The target is an SRPBCC family protein from Mycobacteriales. Its binding site is a largely hydrophobic helical stretch with neighbouring loop residues.

Target sequence: MAKGWIGKEVDERFLHDGLKLINVTVPLKASADAVWAVFADLHGSVFFPGFREEHSSPVPGRVGTVRTLSAFKGFLRFDEYYYIWDDVARRRAFYVTNYNRAPIVKTAVAEEHSVAARGNGSVLHWTFVVERKPLLRLISLVATPALSALLRRRFIRRFDGS

Starting 72-residue minibinder: MSRDNLLLKFALEALGLEGAVKEFEAISKDVDPEKIAEAILRRLDAYQKEGYRPEDNREEISKAIEKALEKL

In silico complex, binder last:
């Protein structure tokens, strides 16, 4: 049986220097404020298939907020610790900690999300960042196109209704 | 088999490098999966610089990777 794992704390440099295992840029018809309002509601902003929010800290949408996600009826569970949150720039980031089961590859994990206005609509930037380990680089050749395409479709469906 | 080795095997299969899977399985007990992945990436990076197309060169690339893994 796999044991739990604390994970790794990272800083803003990791968001730029790490391997973007998922990298989505998607134009949306929804306005930037409408899209960002969904991100501000952590209960309503779980976009990865099969994952759901279990609970978050009492101060949602701010630095120091923790959101707990689960998949497969709680088989996988971990915390998202938000260390960047800027409502003016419409930008946030978290790193992942407190896994109930160690991930297949032990790596730092962080995500960065931002929303920019574009005319009456918006552009969503959404990245999933890991360490540049050779194994993860090799996996990204298969995973990045597939996962990025999947999430792009989910964002369009969620925000633009199609 | 370790989780890293399972993931590496599945990546090789998904990339269509079936011939390299045999050599991977032969050495995976004795060689760190990160070193195996590094050797594979070195060969893939070399072919990519030369205009690699998976459909057109899969068998050749798989054999080259197999030979590289034999040296580990």

The binder lays helices 1 and 3 against the target's helical surface from Pro134 to Val142, with the target's loop residue Ile104 alongside. All structures and binding changes here are computational predictions, not laboratory measurements.

## Step 1: D4E

D4E, in helix 1, is predicted to bind much better and becomes the running best. Asp4 touches only the target's Leu135, whereas Glu4 also reaches Ile104. The extra methylene probably lets it span both hydrophobic side chains without changing charge.

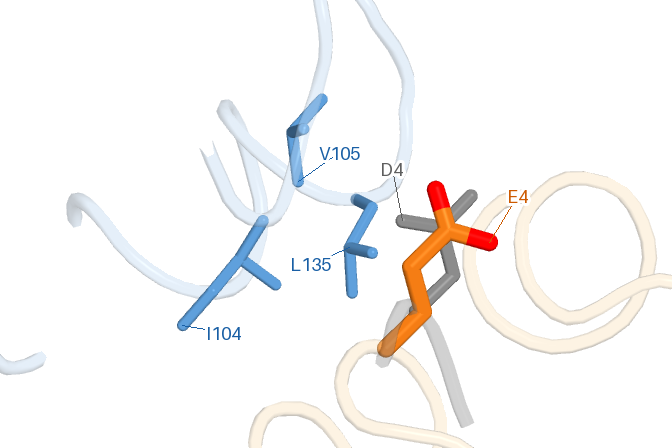
D4E, with the old side chain gray, the new one orange, and target residues Ile104, Val105 and Leu135 blue. Dashes in these pictures mark polar contacts in a single prediction; the text goes by what most predictions agree on, which may be fewer bonds.

## Step 2: R42K

R42K is predicted to be harmless but no help, so it is not kept. Neither arginine nor lysine at this helix 3 position makes lasting contact with the target.

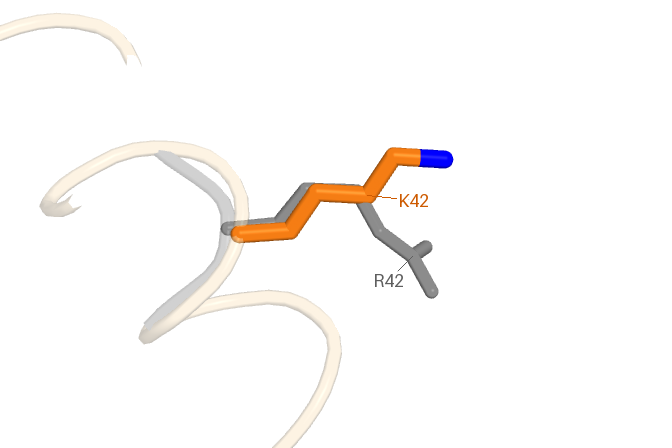
R42K, with no target residue close enough to draw.

## Step 3: A14L/L15T

A14L/L15T gives a large predicted loss and is dropped. In the running best, Ala14 rests on the target's Val142, and Leu15 covers Leu141 and Val142. The variant cannot be placed reliably. Crowding at position 14 or lost hydrophobic cover at 15 could be responsible.

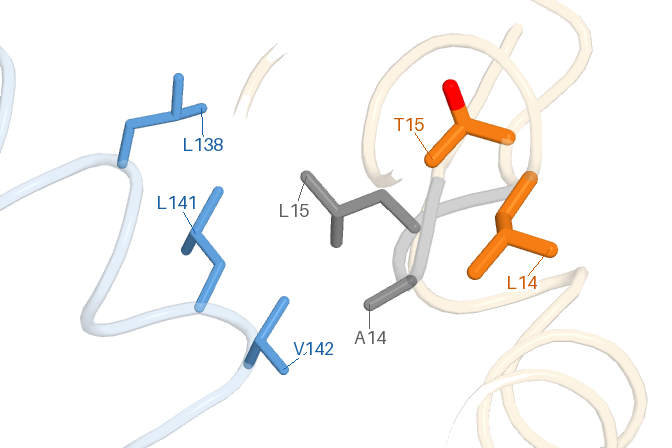
A14L/L15T laid onto the earlier pose, beside target Leu138, Leu141 and Val142.

## Step 4: R3K/E4N

R3K/E4N is predicted to bind much worse and is set aside. Arg3 hydrogen-bonds to the backbone of the target's Ala102 and leans on Ile104, while Lys3 keeps only the latter contact. Asn4 touches target Leu135 but loses Ile104, and the binder shifts. Asparagine's short reach resembles that of the original aspartate, though either substitution may contribute.

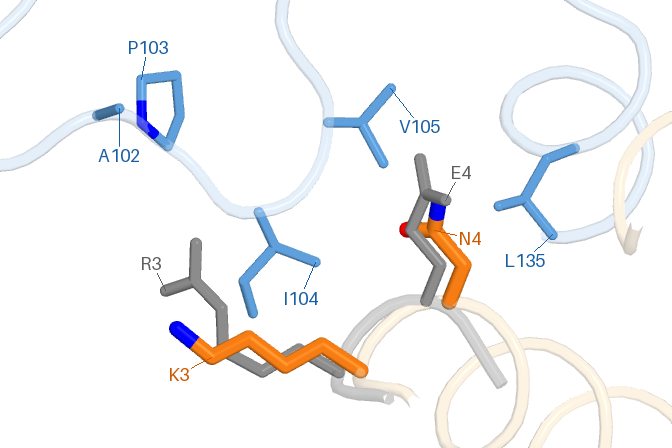
R3K/E4N near target Ala102, Ile104 and Leu135.

## Step 5: R3V/L15M/A37Y

R3V/L15M/A37Y is predicted to be very harmful and is rejected. It alters three contact areas together: Arg3 at the target's loop, Leu15 at Leu141 and Val142, and Ala37 at Pro134 and Leu135. Tyrosine may be too large for the alanine's space, but no dependable pose emerges to show this.

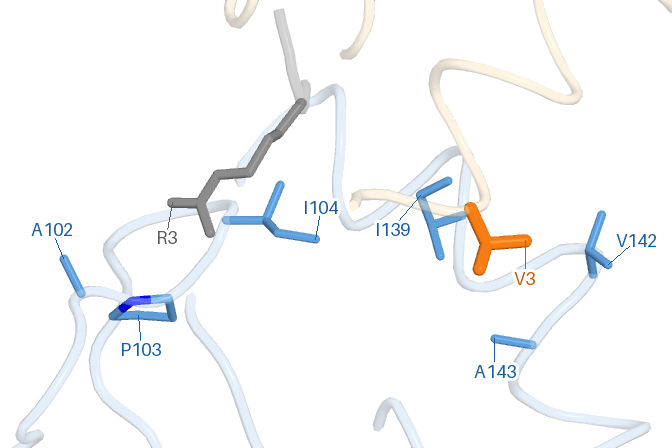
R3V laid onto the earlier pose, with target residues including Ala102, Pro103 and Ile104.

## Step 6: R3E/R42K/Y52K

R3E/R42K/Y52K brings a predicted gain, and all three substitutions join the running best. Glu3 stays against the target's Ile104 but gives up arginine's hydrogen bond to Ala102, so that bond appears dispensable. Position 42 and loop position 52 have no persistent target contact before or after. The contacts do not explain the gain.

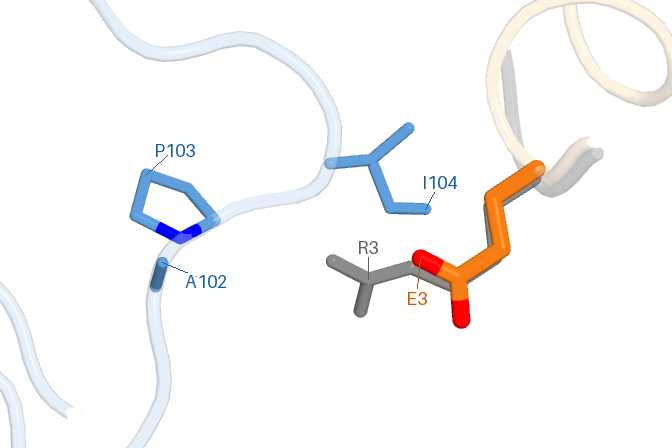
R3E beside target Ala102, Pro103 and Ile104.

## Step 7: E34L

E34L, in helix 3, is predicted to bind much worse, so Glu34 stays. The glutamate both lies against the target's Leu135 and hydrogen-bonds to its backbone. Leucine's side chain cannot make that bond, and the variant has no trustworthy placement. This suggests that a directional polar contact helps position the binder on an otherwise greasy surface.

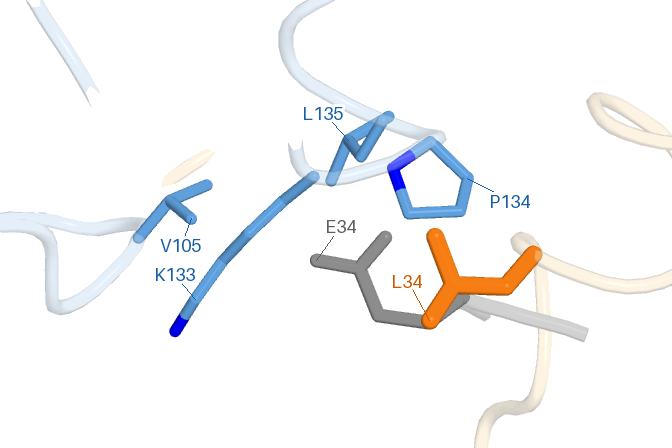
E34L laid onto the earlier pose, near target Lys133, Pro134 and Leu135.

## Step 8: A37K/I40S

A large predicted loss follows A37K/I40S, and the pair is discarded. Ala37 sits against the target's Pro134 and Leu135, and Ile40 against Leu138, whereas the variant's position is uncertain. A long charged side chain and a small polar one are probably poor partners for this nonpolar patch, though their effects cannot be separated.

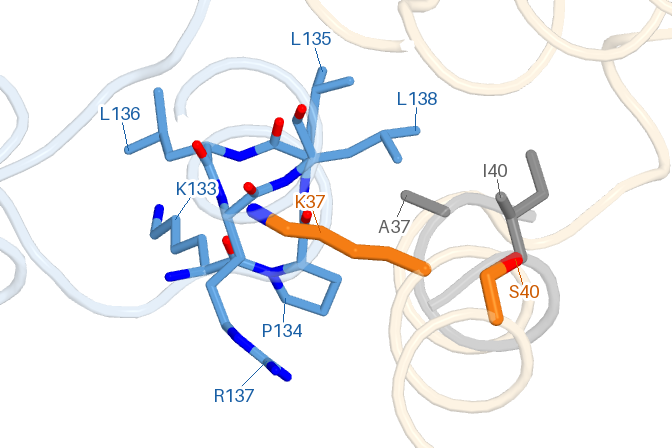
A37K/I40S laid onto the earlier pose, facing target Lys133 through Leu138.

## Step 9: L44H

L44H is predicted to be harmful and is not kept. Leu44, in helix 3, only grazes the target's Leu138 and Leu141, while His44 makes fuller contact with Leu141. Closer contact need not help, and here the polar ring may suit the leucine surface less well.

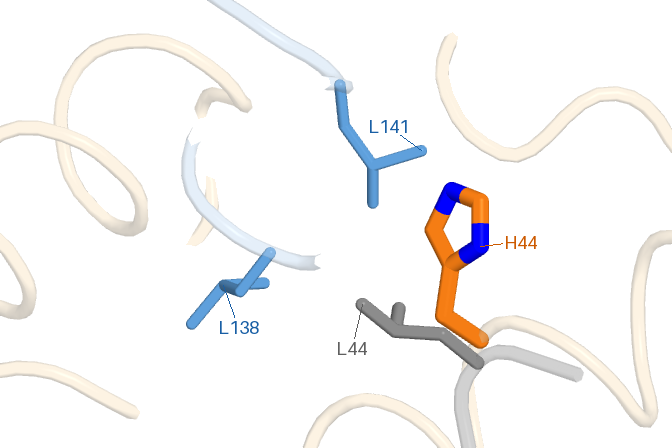
L44H beside target Leu138 and Leu141.

## Step 10: L8F

With L8F, the design is predicted to bind much worse, and the running best stands. Phe8 meets the target's Leu135 and Leu138 as Leu8 does, but the binder moves and its Ala11 loses contact with Leu138. The larger ring plausibly props helix 1 away from the target.

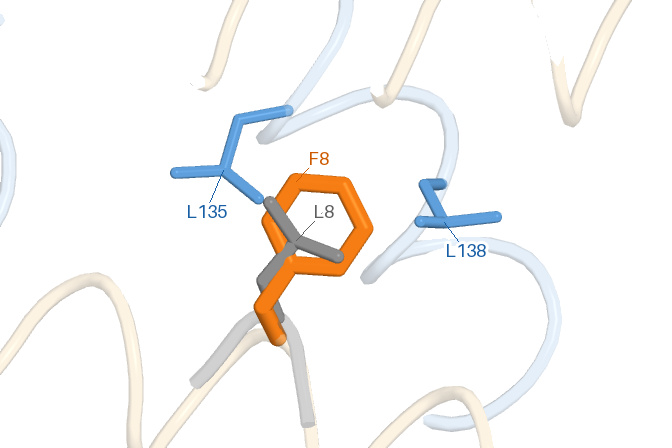
L8F beside target Leu135 and Leu138.

## Step 11: L8V/F10L

L8V/F10L is predicted to be helpful, and both substitutions are carried forward. Val8 only brushes the target's Leu135 and Leu138, which Leu8 contacts fully, and Leu10 loses the faint touch of Phe10 on target Val142. Meanwhile, the binder's Ala37 gains contact with Leu138. Less bulk at position 8 may let helix 3 settle closer, which would fit the L8F result, but F10L could also contribute.

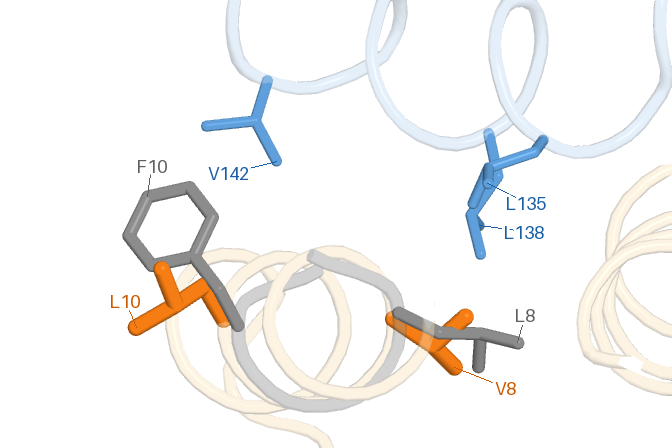
L8V/F10L with target Leu135, Leu138 and Val142.

## Step 12: L7T/A11I/L41F

L7T/A11I/L41F produces a large predicted loss and is dropped. Thr7 keeps the target's Ile139 but loses Ile104, and Ile11 adds Ile139 to the alanine's contact with Leu138. Phe41 retains target Arg137 while trading Pro134 and Leu138 for Leu141.

The binder repositions, bringing its Leu44 onto target Leu141. Its Ala14 leaves Val142, its Leu15 leaves Leu141, and its Asp45 loses a salt bridge to Arg137. The substitutions seem to disturb the fit of both helices, with no single culprit isolated.

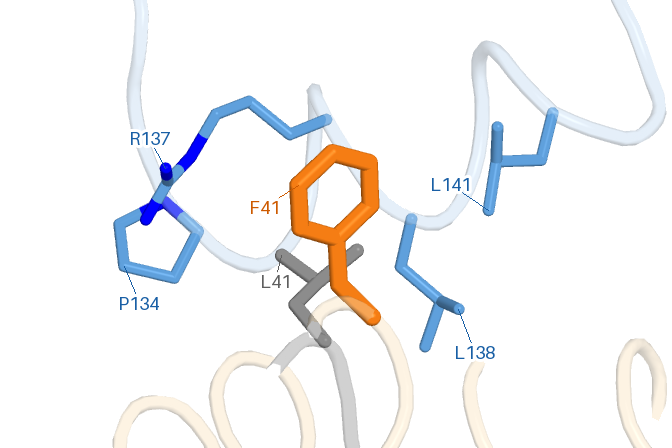
L41F with target Pro134, Arg137, Leu138 and Leu141.

## Step 13: E4V/L15T/L41W

E4V/L15T/L41W is predicted to bind much worse and is rejected. In the running best, Glu4 now touches just the target's Leu135, Leu15 covers Leu141 and Val142, and Leu41 fits among Pro134, Arg137 and Leu138. The variant has no reliable docking arrangement. Threonine may cover too little and tryptophan may demand too much room, but neither is tested alone.

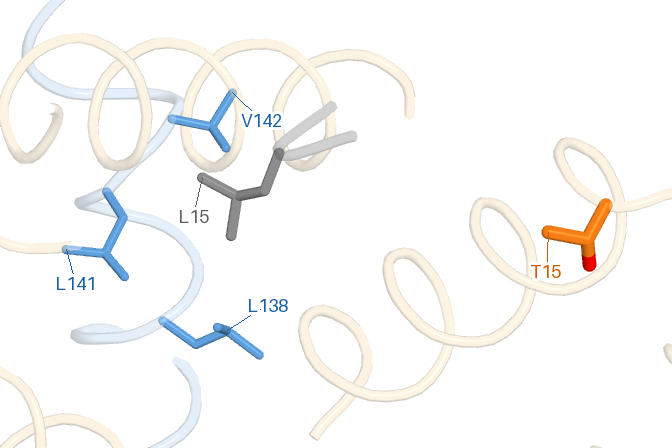
L15T laid onto the earlier pose, near target Leu138, Leu141 and Val142.

## Step 14: A37I

A37I is predicted to be very harmful, so alanine stays. Ile37 keeps the target's Pro134 and Leu135 but loses Leu138, as does the binder's Ile40. The binder's Glu34 moves its contact from Leu135 to Pro134, losing its hydrogen bond. New contacts from Leu7 to target Leu135 and Val8 to Leu138 do not compensate. The branched side chain probably wedges helix 3 out of its close fit.

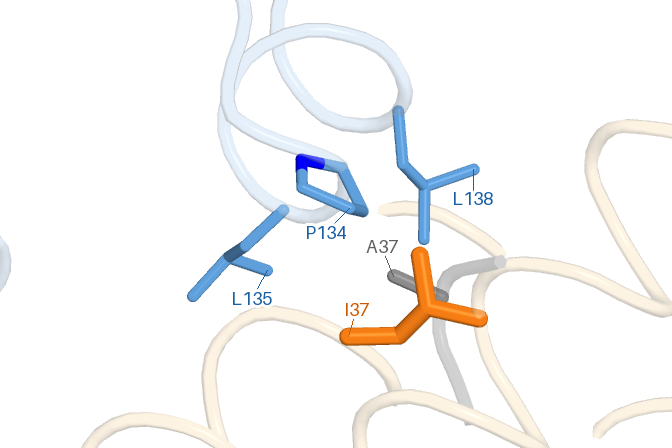
A37I beside target Pro134, Leu135 and Leu138.

## Step 15: A39F

A39F gives a large predicted loss and is set aside. Neither side chain at this helix 3 position steadily touches the target, so the contacts offer no explanation. An effect on the binder's own fold is possible.

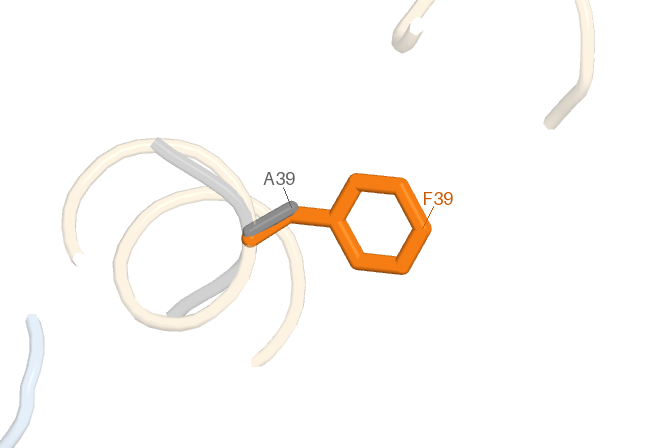
A39F, with no target residue near enough to show.

## Step 16: E34Y

E34Y is predicted to bind worse and is not adopted. Tyr34 still lies against the target's Leu135 but lacks glutamate's backbone hydrogen bond. The binder's Leu7 and Val8 gain Leu135 and Leu138 respectively, while its Leu15 loses Leu141 and its Ala37 loses Leu135. The ring appears to replace only part of what glutamate supplies.

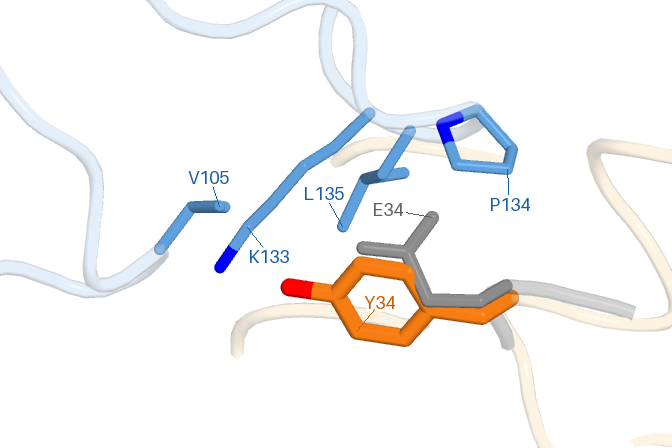
E34Y near target Val105, Lys133, Pro134 and Leu135.

## Step 17: E3F/E34M

E3F/E34M is predicted to be very harmful and is discarded. It replaces Glu3 at the target's Ile104 and Glu34 at Leu135, leaving no credible pose. Methionine's inability to reproduce the backbone hydrogen bond fits the other losses at position 34, although Phe3 may share responsibility.

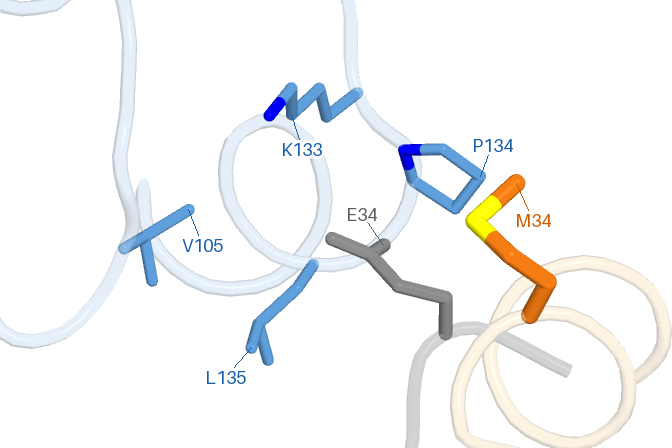
E34M laid onto the earlier pose, near target Lys133, Pro134 and Leu135.

## What the target wants

The overall best comes from step 11. It carries R3E/D4E/L8V/F10L/R42K/Y52K and is predicted to bind much better than the start, with a confidently modelled interface.

Final sequence: MSEENLLVKLALEALGLEGAVKEFEAISKDVDPEKIAEAILKRLDAYQKEGKRPEDNREEISKAIEKALEKL

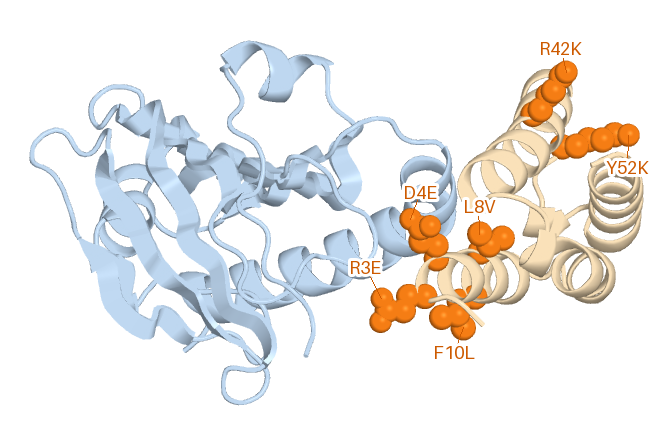
The final complex, with the target pale blue, the binder pale orange, and side chains that differ from the start as orange spheres.

The predictions favor a close fit of small and medium aliphatic side chains. On binder helix 1, Leu7 covers the target's Ile104 and Ile139, Ala11 meets Leu138, and Ala14 and Leu15 cover the Leu141 and Val142 end. On helix 3, Ala37, Ile40 and Leu41 gather around target Leu138. Of these, only Ala37 is tested alone, and it appears to need a small side chain.

The favored polar residues are glutamate over aspartate at binder position 4 and, especially, Glu34, which hydrogen-bonds to the target's Leu135 backbone. The binder's Asp45 pairs with target Arg137, though its contribution is not isolated.

The predictions argue against added bulk at binder positions 8, 37 and 39, histidine at 44, and replacements that sacrifice the hydrogen bond at 34. More tentatively, they discourage polar residues at 7, 15 and 40 and aromatic rings at 41.